The starting design is a 123-residue nanobody directed at 7,8-dihydroneopterin aldolase, a folate-pathway enzyme, from the Terrabacteria group of bacteria.

Target: MSADRIRITGIEVHARHGVLEREKSRDQPFLIDLELGLDLSTAGNSDDLSDTVDYGALAMRAAEFASSRTFDLIERLAEGLAELVLENPSVETVSVTVHKPEAPIDLPFSDVAVTIERSR

Starting binder: QVQLQESGGGLVQAGGSLRLSCAASERTDSLKIMGWFRQAPGREREFLAQIFRLTGGTYYAESVKDRTTISRDNAKNTVYLEMNNLNADDTGIYFCAATDRYRLLSPDNALYWGQGTQVTVSS

Backbone model:
């Protein structure tokens, strides 16, 4: 089990995740952080793109997944993002954080986020 | 307890197609992957295809990928297998399987199995 990581931070999407009707009819911003646990030594030794995760393609797939669907809970969005990452068999673990800074909470706050960790 | 039930087996003419379904008895929120195996007489279970529940991502056994499609309907808790251009070697019992792990389905890691449905290919 490797301690190596790929981290993609702050993928911004506009989407309608939420239980309230006003959330389902208007976009709001979400931020996605992904942290992948995998062995990076093969790619580091070979300098070959095929030996690593294409993090650019992954970030674009994650944004597309989040923007093309509507979930009631950001926990379910996070689960789908974890599943998307773990489709790649070289990824051993993933940490997914979904931020919902404009969550409809009737008090001042900076952010609300969920973080999940999943493994193969 | 989740129960998987296959349907759509039977007698099929060579060159024809099979279309199987597998319904889960209840919501399968904890299941990550569902898929299909088959078993010919005297042989071990052979992986055919799998699908990820939320993303819909698929993987196919190399031997059948050119003529096989797995799909799902999450509202019905059902996955489907279509296979075209059948021949006698496709005769066997077809099993639905599921796991709560993010790894390629195998007989060793499947958590649930259906009872199987017989497919017989005739000339």
């Amino acid at each position: 089990m490797s301690a190596d990581r790929i981290r993609i931070t702050g993928i911004e999407v506009h989407a309608r995740h939420g239980v309230l009707e006003r959330e389902k009819s208007r976009d709001q911003p979400f931020l996605i952080d992904l942290e992948l646990g995998l062995d990076l030594s093969t790619a580091g030794n070979s300098d070959d793109l095929s030996d690593t995760v294409d993090y650019g393609a992954l970030a674009m797939r994650a944004a597309e997944f989040a923007s093309s669907r509507t979930f009631d809970l950001i926990e379910r969005l996070a689960e789908g993002l974890a599943e998307l990452v773990l489709e790649n068999p070289s990824v051993e673990t993933v940490s997914v954080t979904v931020h919902k800074p404009e969550a409809p909470i009737d008090l001042p706050f900076s952010d609300v986020a969920v973080t999940i960790e999943r493994s193969r | 307890q989740v129960q998987l039930q296959e349907s759509g087996g039977g007698l099929v003419q060579a060159g024809g197609s099979l279309r199987l379904s597998c319904a889960a008895s209840e919501r399968t929120d904890s299941l990550k992957i569902m898929g299909w195996f088959r078993q010919a007489p005297g042989r071990e279970r052979e992986f055919l295809a799998q699908i990820f529940r939320l993303t819909g991502g698929t993987y196919y056994a190399e031997s059948v990928k050119d003529r096989t499609t797995i799909s799902r309907d999450n509202a019905k808790n059902t996955v489907y297998l279509e296979m075209n251009n059948l021949n006698a070697d496709d005769t066997g019992i077809y099993f639905c399987a599921a796991t709560d792990r993010y790894r390629l389905l195998s007989p060793d890691n499947a958590l649930y199995w259906g009872q199987g449905t017989q497919v017989t290919v005739s000339s």

All structures and binding effects here come from computer models, not from measurements. Numbering runs sequentially along each chain rather than following an antibody scheme.

The binder's CDR2 lies against an acidic target helix bearing E79, E83 and E87. CDR1 reaches the same helix, while CDR3 touches both it and the target's C-terminal end. Each variant is built on, and compared with, the best design so far, called the reference.

The binder's L54, in CDR2, rests against target E79, G80 and E83, with a backbone hydrogen bond to E83. Does the binder bind better with L54Y?

Result: No, predicted binding is worse. The tyrosine keeps those contacts and reaches target R76, and binder T55 gains packing against target E87, but binder Y102 loses its hydrogen bond to target E79. The larger ring may disturb its neighbors.

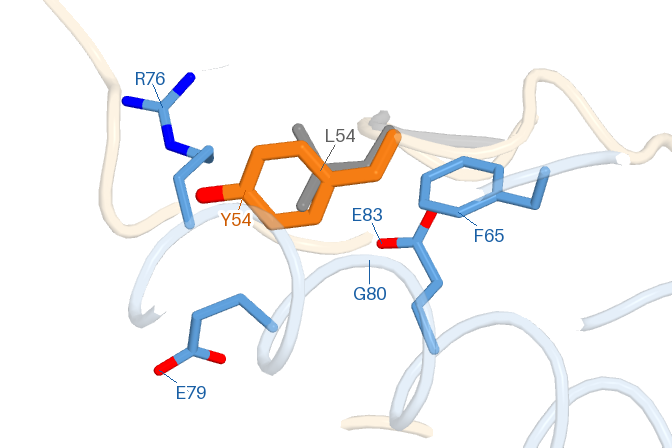
L54Y beside target R76, E79, G80 and E83, with the old side chain gray, the new one orange and target residues blue. Only one of the repeated predictions is pictured each time, with dashes for its possible hydrogen bonds; the text goes by what most predictions agree on, which may be fewer bonds.

The binder's Y59, in CDR2, makes no lasting contact with the target. Does Y59L leave affinity intact?

Result: Yes, predicted affinity is about the same. Leucine makes no lasting contact either, so the ring seems dispensable. The reference stays.

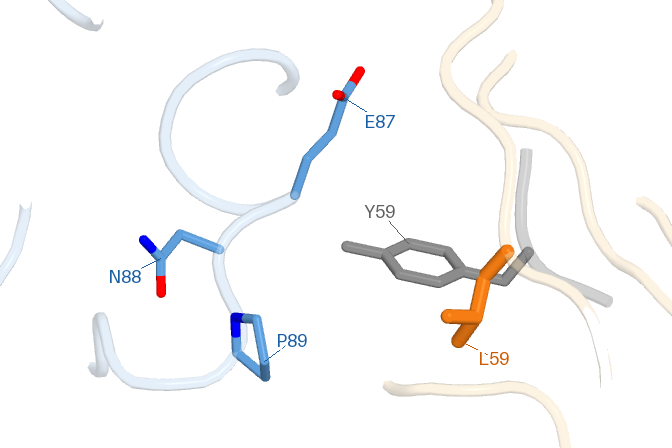
Y59L with target E87, N88 and P89.

The binder's Y102, in CDR3, hydrogen-bonds to target E79, lies against E83, L86 and R118, and forms a backbone hydrogen bond with R120. Is Y102A cause for concern?

Result: Yes, binding is predicted to worsen greatly, and no reliable pose emerges. Alanine presumably cannot span the gap between the target's helix and its terminal strand.

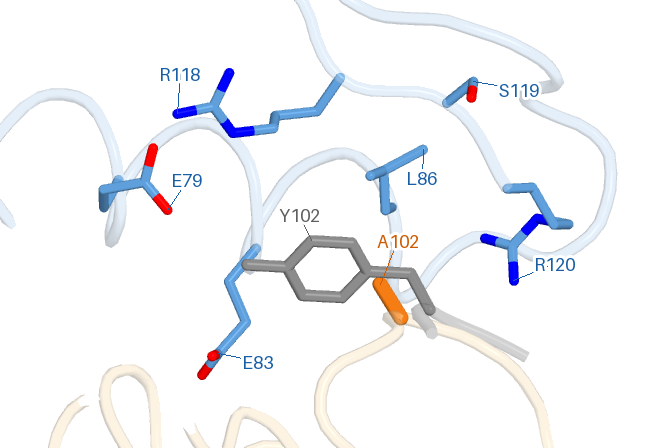
Y102A with target E79, E83, L86, R118 and R120.

The binder's K32, in CDR1, forms a salt bridge with target E79. Is K32Y good or bad news for binding?

Result: Bad news: predicted binding suffers, and the binder's placement becomes uncertain. Losing the positive charge, adding a bulky ring, or both could be responsible.

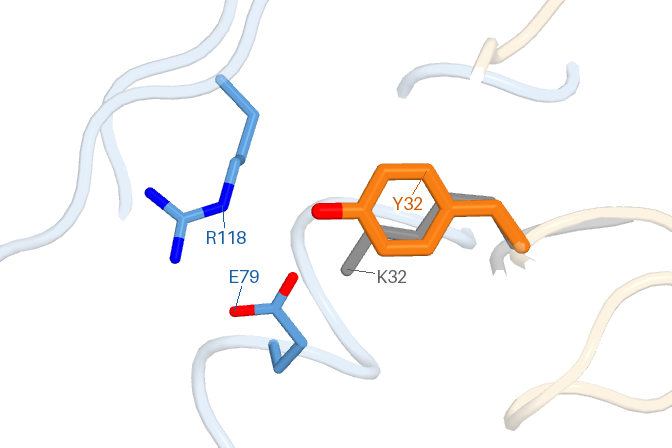
K32Y with target E79 and R118.

Y102R replaces the binder tyrosine lying between target E79, E83, L86 and R118. Which binds more strongly, variant or reference?

Result: The reference, by a wide predicted margin. The variant has no convincing pose. Arginine might seem suited to the glutamates, but it lacks the ring and would probably bring positive charge near target R118.

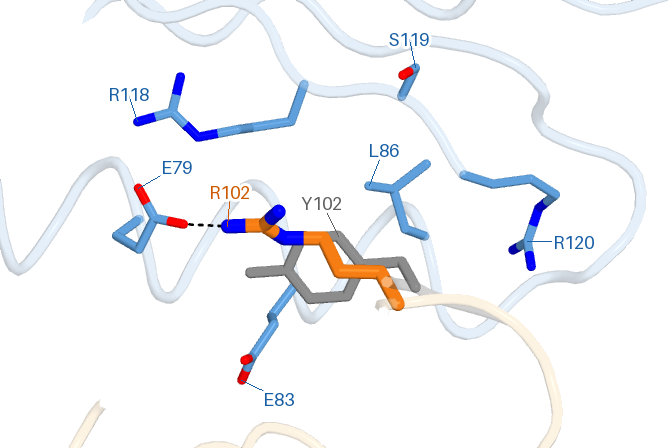
Y102R with target E79, E83, L86, R118 and R120.

Y59F removes the hydroxyl from a binder residue with no persistent target contact. For someone ordering this variant, is it better or worse than the reference?

Result: Neither; computed binding is about the same, and the reference stays. Phenylalanine also has no stable partner, suggesting a tolerant position.

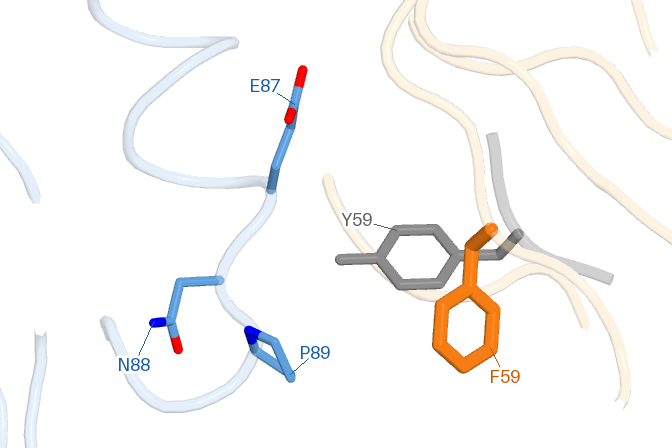
Y59F with target E87, N88 and P89.

In CDR2, the binder's R53 sits near the like-charged target R76, and L54 lies on target E79, G80 and E83. Both form backbone hydrogen bonds to E83. Does the binder bind better with R53Y and L54Y together?

Result: No, predicted binding is about the same, so neither is kept. Both backbone bonds survive, and Y54 again reaches target R76. Binder K32 loses its salt bridge, while Y102 switches its hydrogen bond from target E79 to E83. Since L54Y alone is worse, R53Y appears to compensate, perhaps by removing charge repulsion.

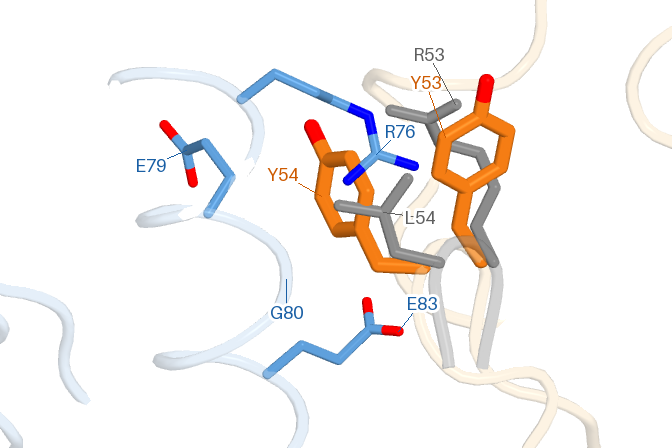
R53Y and L54Y with target R76, E79, G80 and E83.

The binder's Y102 packs against target E83, L86 and R118 and hydrogen-bonds to E79. Does Y102F preserve affinity?

Result: No, predicted affinity drops sharply, with no dependable pose. Only the hydroxyl is missing, which suggests that its bond to a target glutamate matters and the ring alone is insufficient.

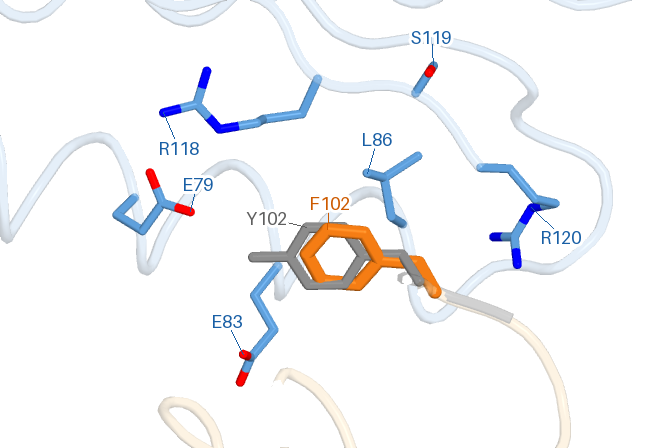
Y102F with target E79, E83, L86, R118 and R120.

The binder's G57, in CDR2, just grazes target E87. Should G57R worry a designer?

Result: Yes, binding is expected to be far weaker, and the model finds no settled pose. The contacts do not explain this. The loop may need glycine's backbone freedom or lack room for arginine.

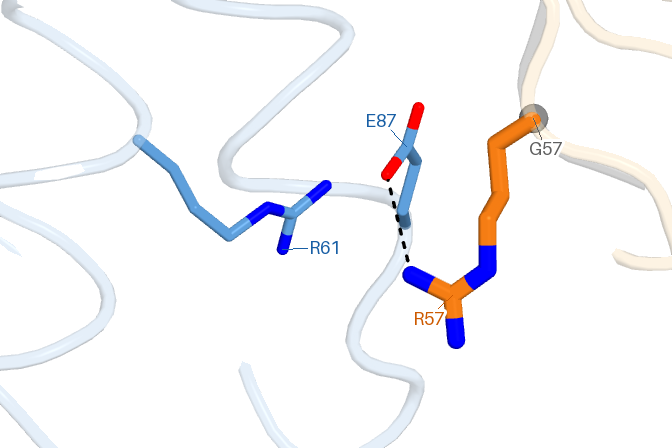
G57R with target R61 and E87.

L54I moves the branch point of the binder side chain that covers target E79, G80 and E83. Is that good or bad news?

Result: Good news: predicted binding rises, and this variant becomes the reference. Isoleucine retains the old contacts and adds target F65 and R76, while binder I54 and T55 both gain backbone hydrogen bonds with target R69. Its compact shape probably seats the loop more closely over G80, where no target side chain intervenes.

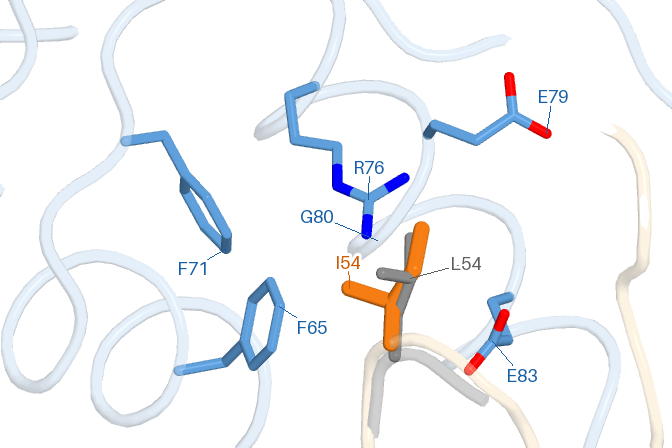
L54I with target F65, F71, R76, E79, G80 and E83.

In the new reference, binder Y102 still contacts target E79, E83, L86, R118 and R120. How does Y102V rank against it?

Result: The reference is predicted to bind much more strongly, and the variant cannot be placed reliably. Valine offers neither tyrosine's reach nor its hydroxyl, which likely explains the loss.

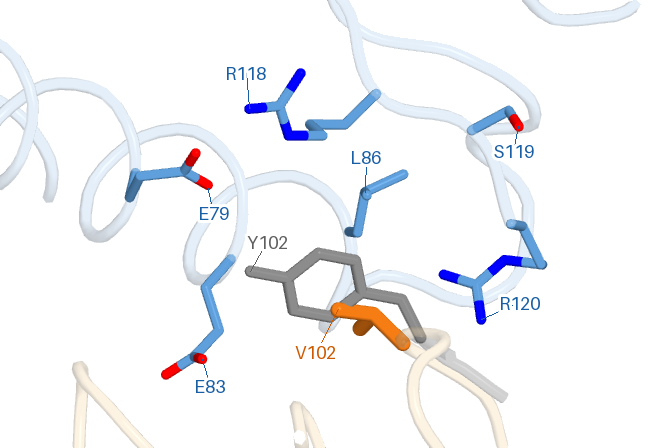
Y102V with target E79, E83, L86, R118 and R120.

The binder's T55, in CDR2, hydrogen-bonds with target R69, E83 and E87 and packs against E83 and L84. Y102 bridges the target's helix and terminal strand. Would a variant with T55S and Y102I bind better or worse?

Result: Far worse, by prediction, with no trustworthy pose. Given the other results at position 102, losing tyrosine could account for this. The effect of removing threonine's methyl group cannot be separated out.

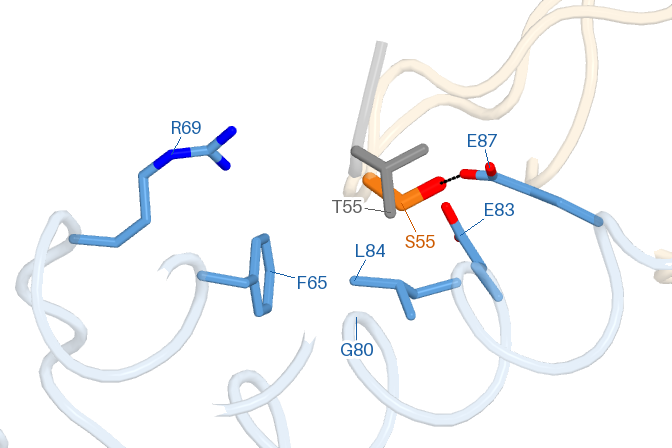
T55S with target R69, E83, L84 and E87.

The binder's F52, in CDR2, leans on target E83 and E87. Does the binder bind better with F52I?

Result: No, predicted binding is much worse, and no clear pose remains. A broad ring probably covers the glutamates' carbon chains in a way isoleucine cannot.

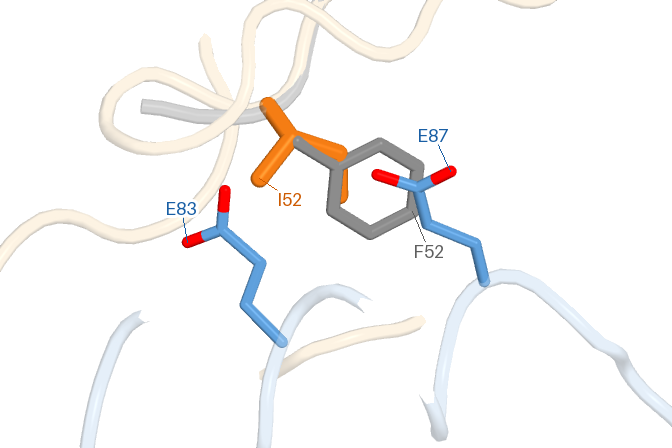
F52I laid onto the earlier design's pose, with target E83 and E87.

The binder's I54 contacts target F65, R69, R76 and the helix around G80, while Y102 contacts E79, E83, L86, R118 and R120. Do I54K and Y102N together leave affinity intact?

Result: No, computed affinity falls steeply, and the pose is unresolved. Asparagine is polar but short, and lysine would put charge near target arginines. Either could contribute, and this pair does not distinguish them.

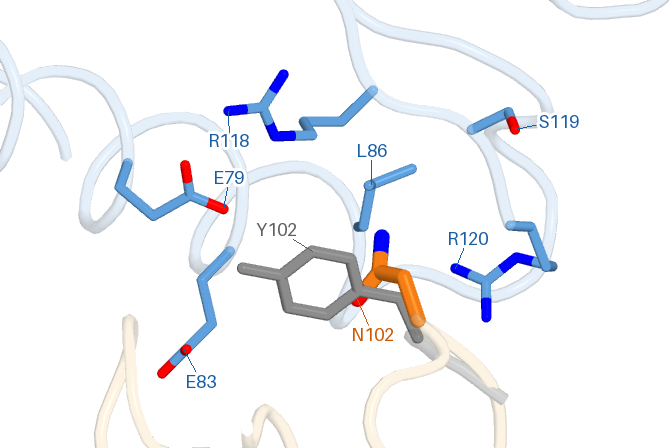
Y102N laid onto the earlier design's pose, with target E79, E83, L86, R118 and R120.

The binder's I33, in CDR1, has no lasting target contact, and R103, in CDR3, lies against target R120. Are I33V and R103I together cause for concern?

Result: No, they are predicted to enhance binding, and both are carried forward. V33 remains out of contact and I103 still packs against target R120, although binder R101 loses its hydrogen bond to that residue's backbone. Ending an arginine-to-arginine pairing may relieve repulsion, but neither mutation is tested alone.

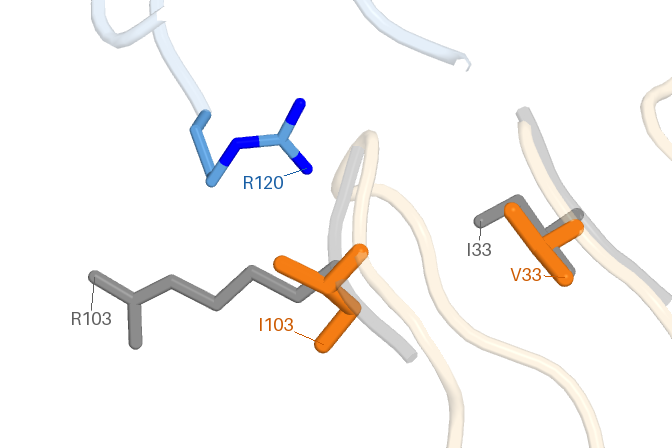
I33V and R103I with target R120.

The best design overall carries I33V, L54I and R103I: QVQLQESGGGLVQAGGSLRLSCAASERTDSLKVMGWFRQAPGREREFLAQIFRITGGTYYAESVKDRTTISRDNAKNTVYLEMNNLNADDTGIYFCAATDRYILLSPDNALYWGQGTQVTVSS

It is predicted to bind far better than the starting design, with moderate confidence in the interface. In this model, binder I54 also touches target F71, and Y59 hydrogen-bonds to the backbone of target E87.

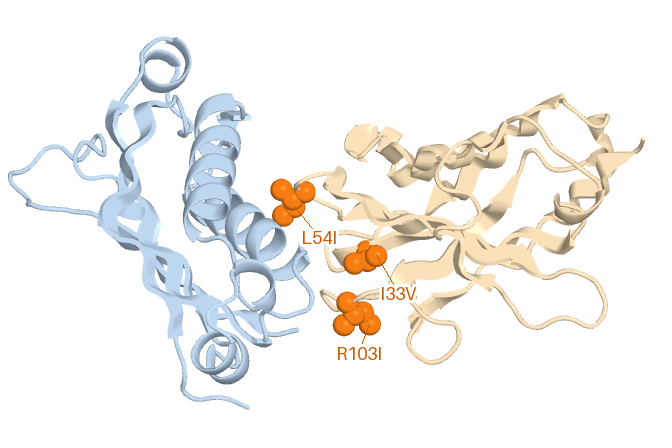
The final complex, with the target pale blue, the binder pale orange and the side chains that differ from the start as orange spheres.

The predictions favor a binder that grips the target's E79–E87 helix with CDR2 and bridges to its C-terminus with CDR3. Binder position 102 calls for tyrosine, apparently both ring and hydroxyl. Position 52 prefers phenylalanine to isoleucine, while 54 does best with compact, hydrophobic isoleucine over target G80. Lysine at 32 complements target E79, and threonine at 55 supplies several hydrogen bonds, though it is never varied alone. Isoleucine at 103, together with valine at 33, is favored, whereas 59 tolerates leucine or phenylalanine. The models argue against replacing binder Y102, putting arginine at 57, or introducing tyrosine alone at 32 or 54. More tentatively, they discourage placing binder arginines beside target R76 and R120.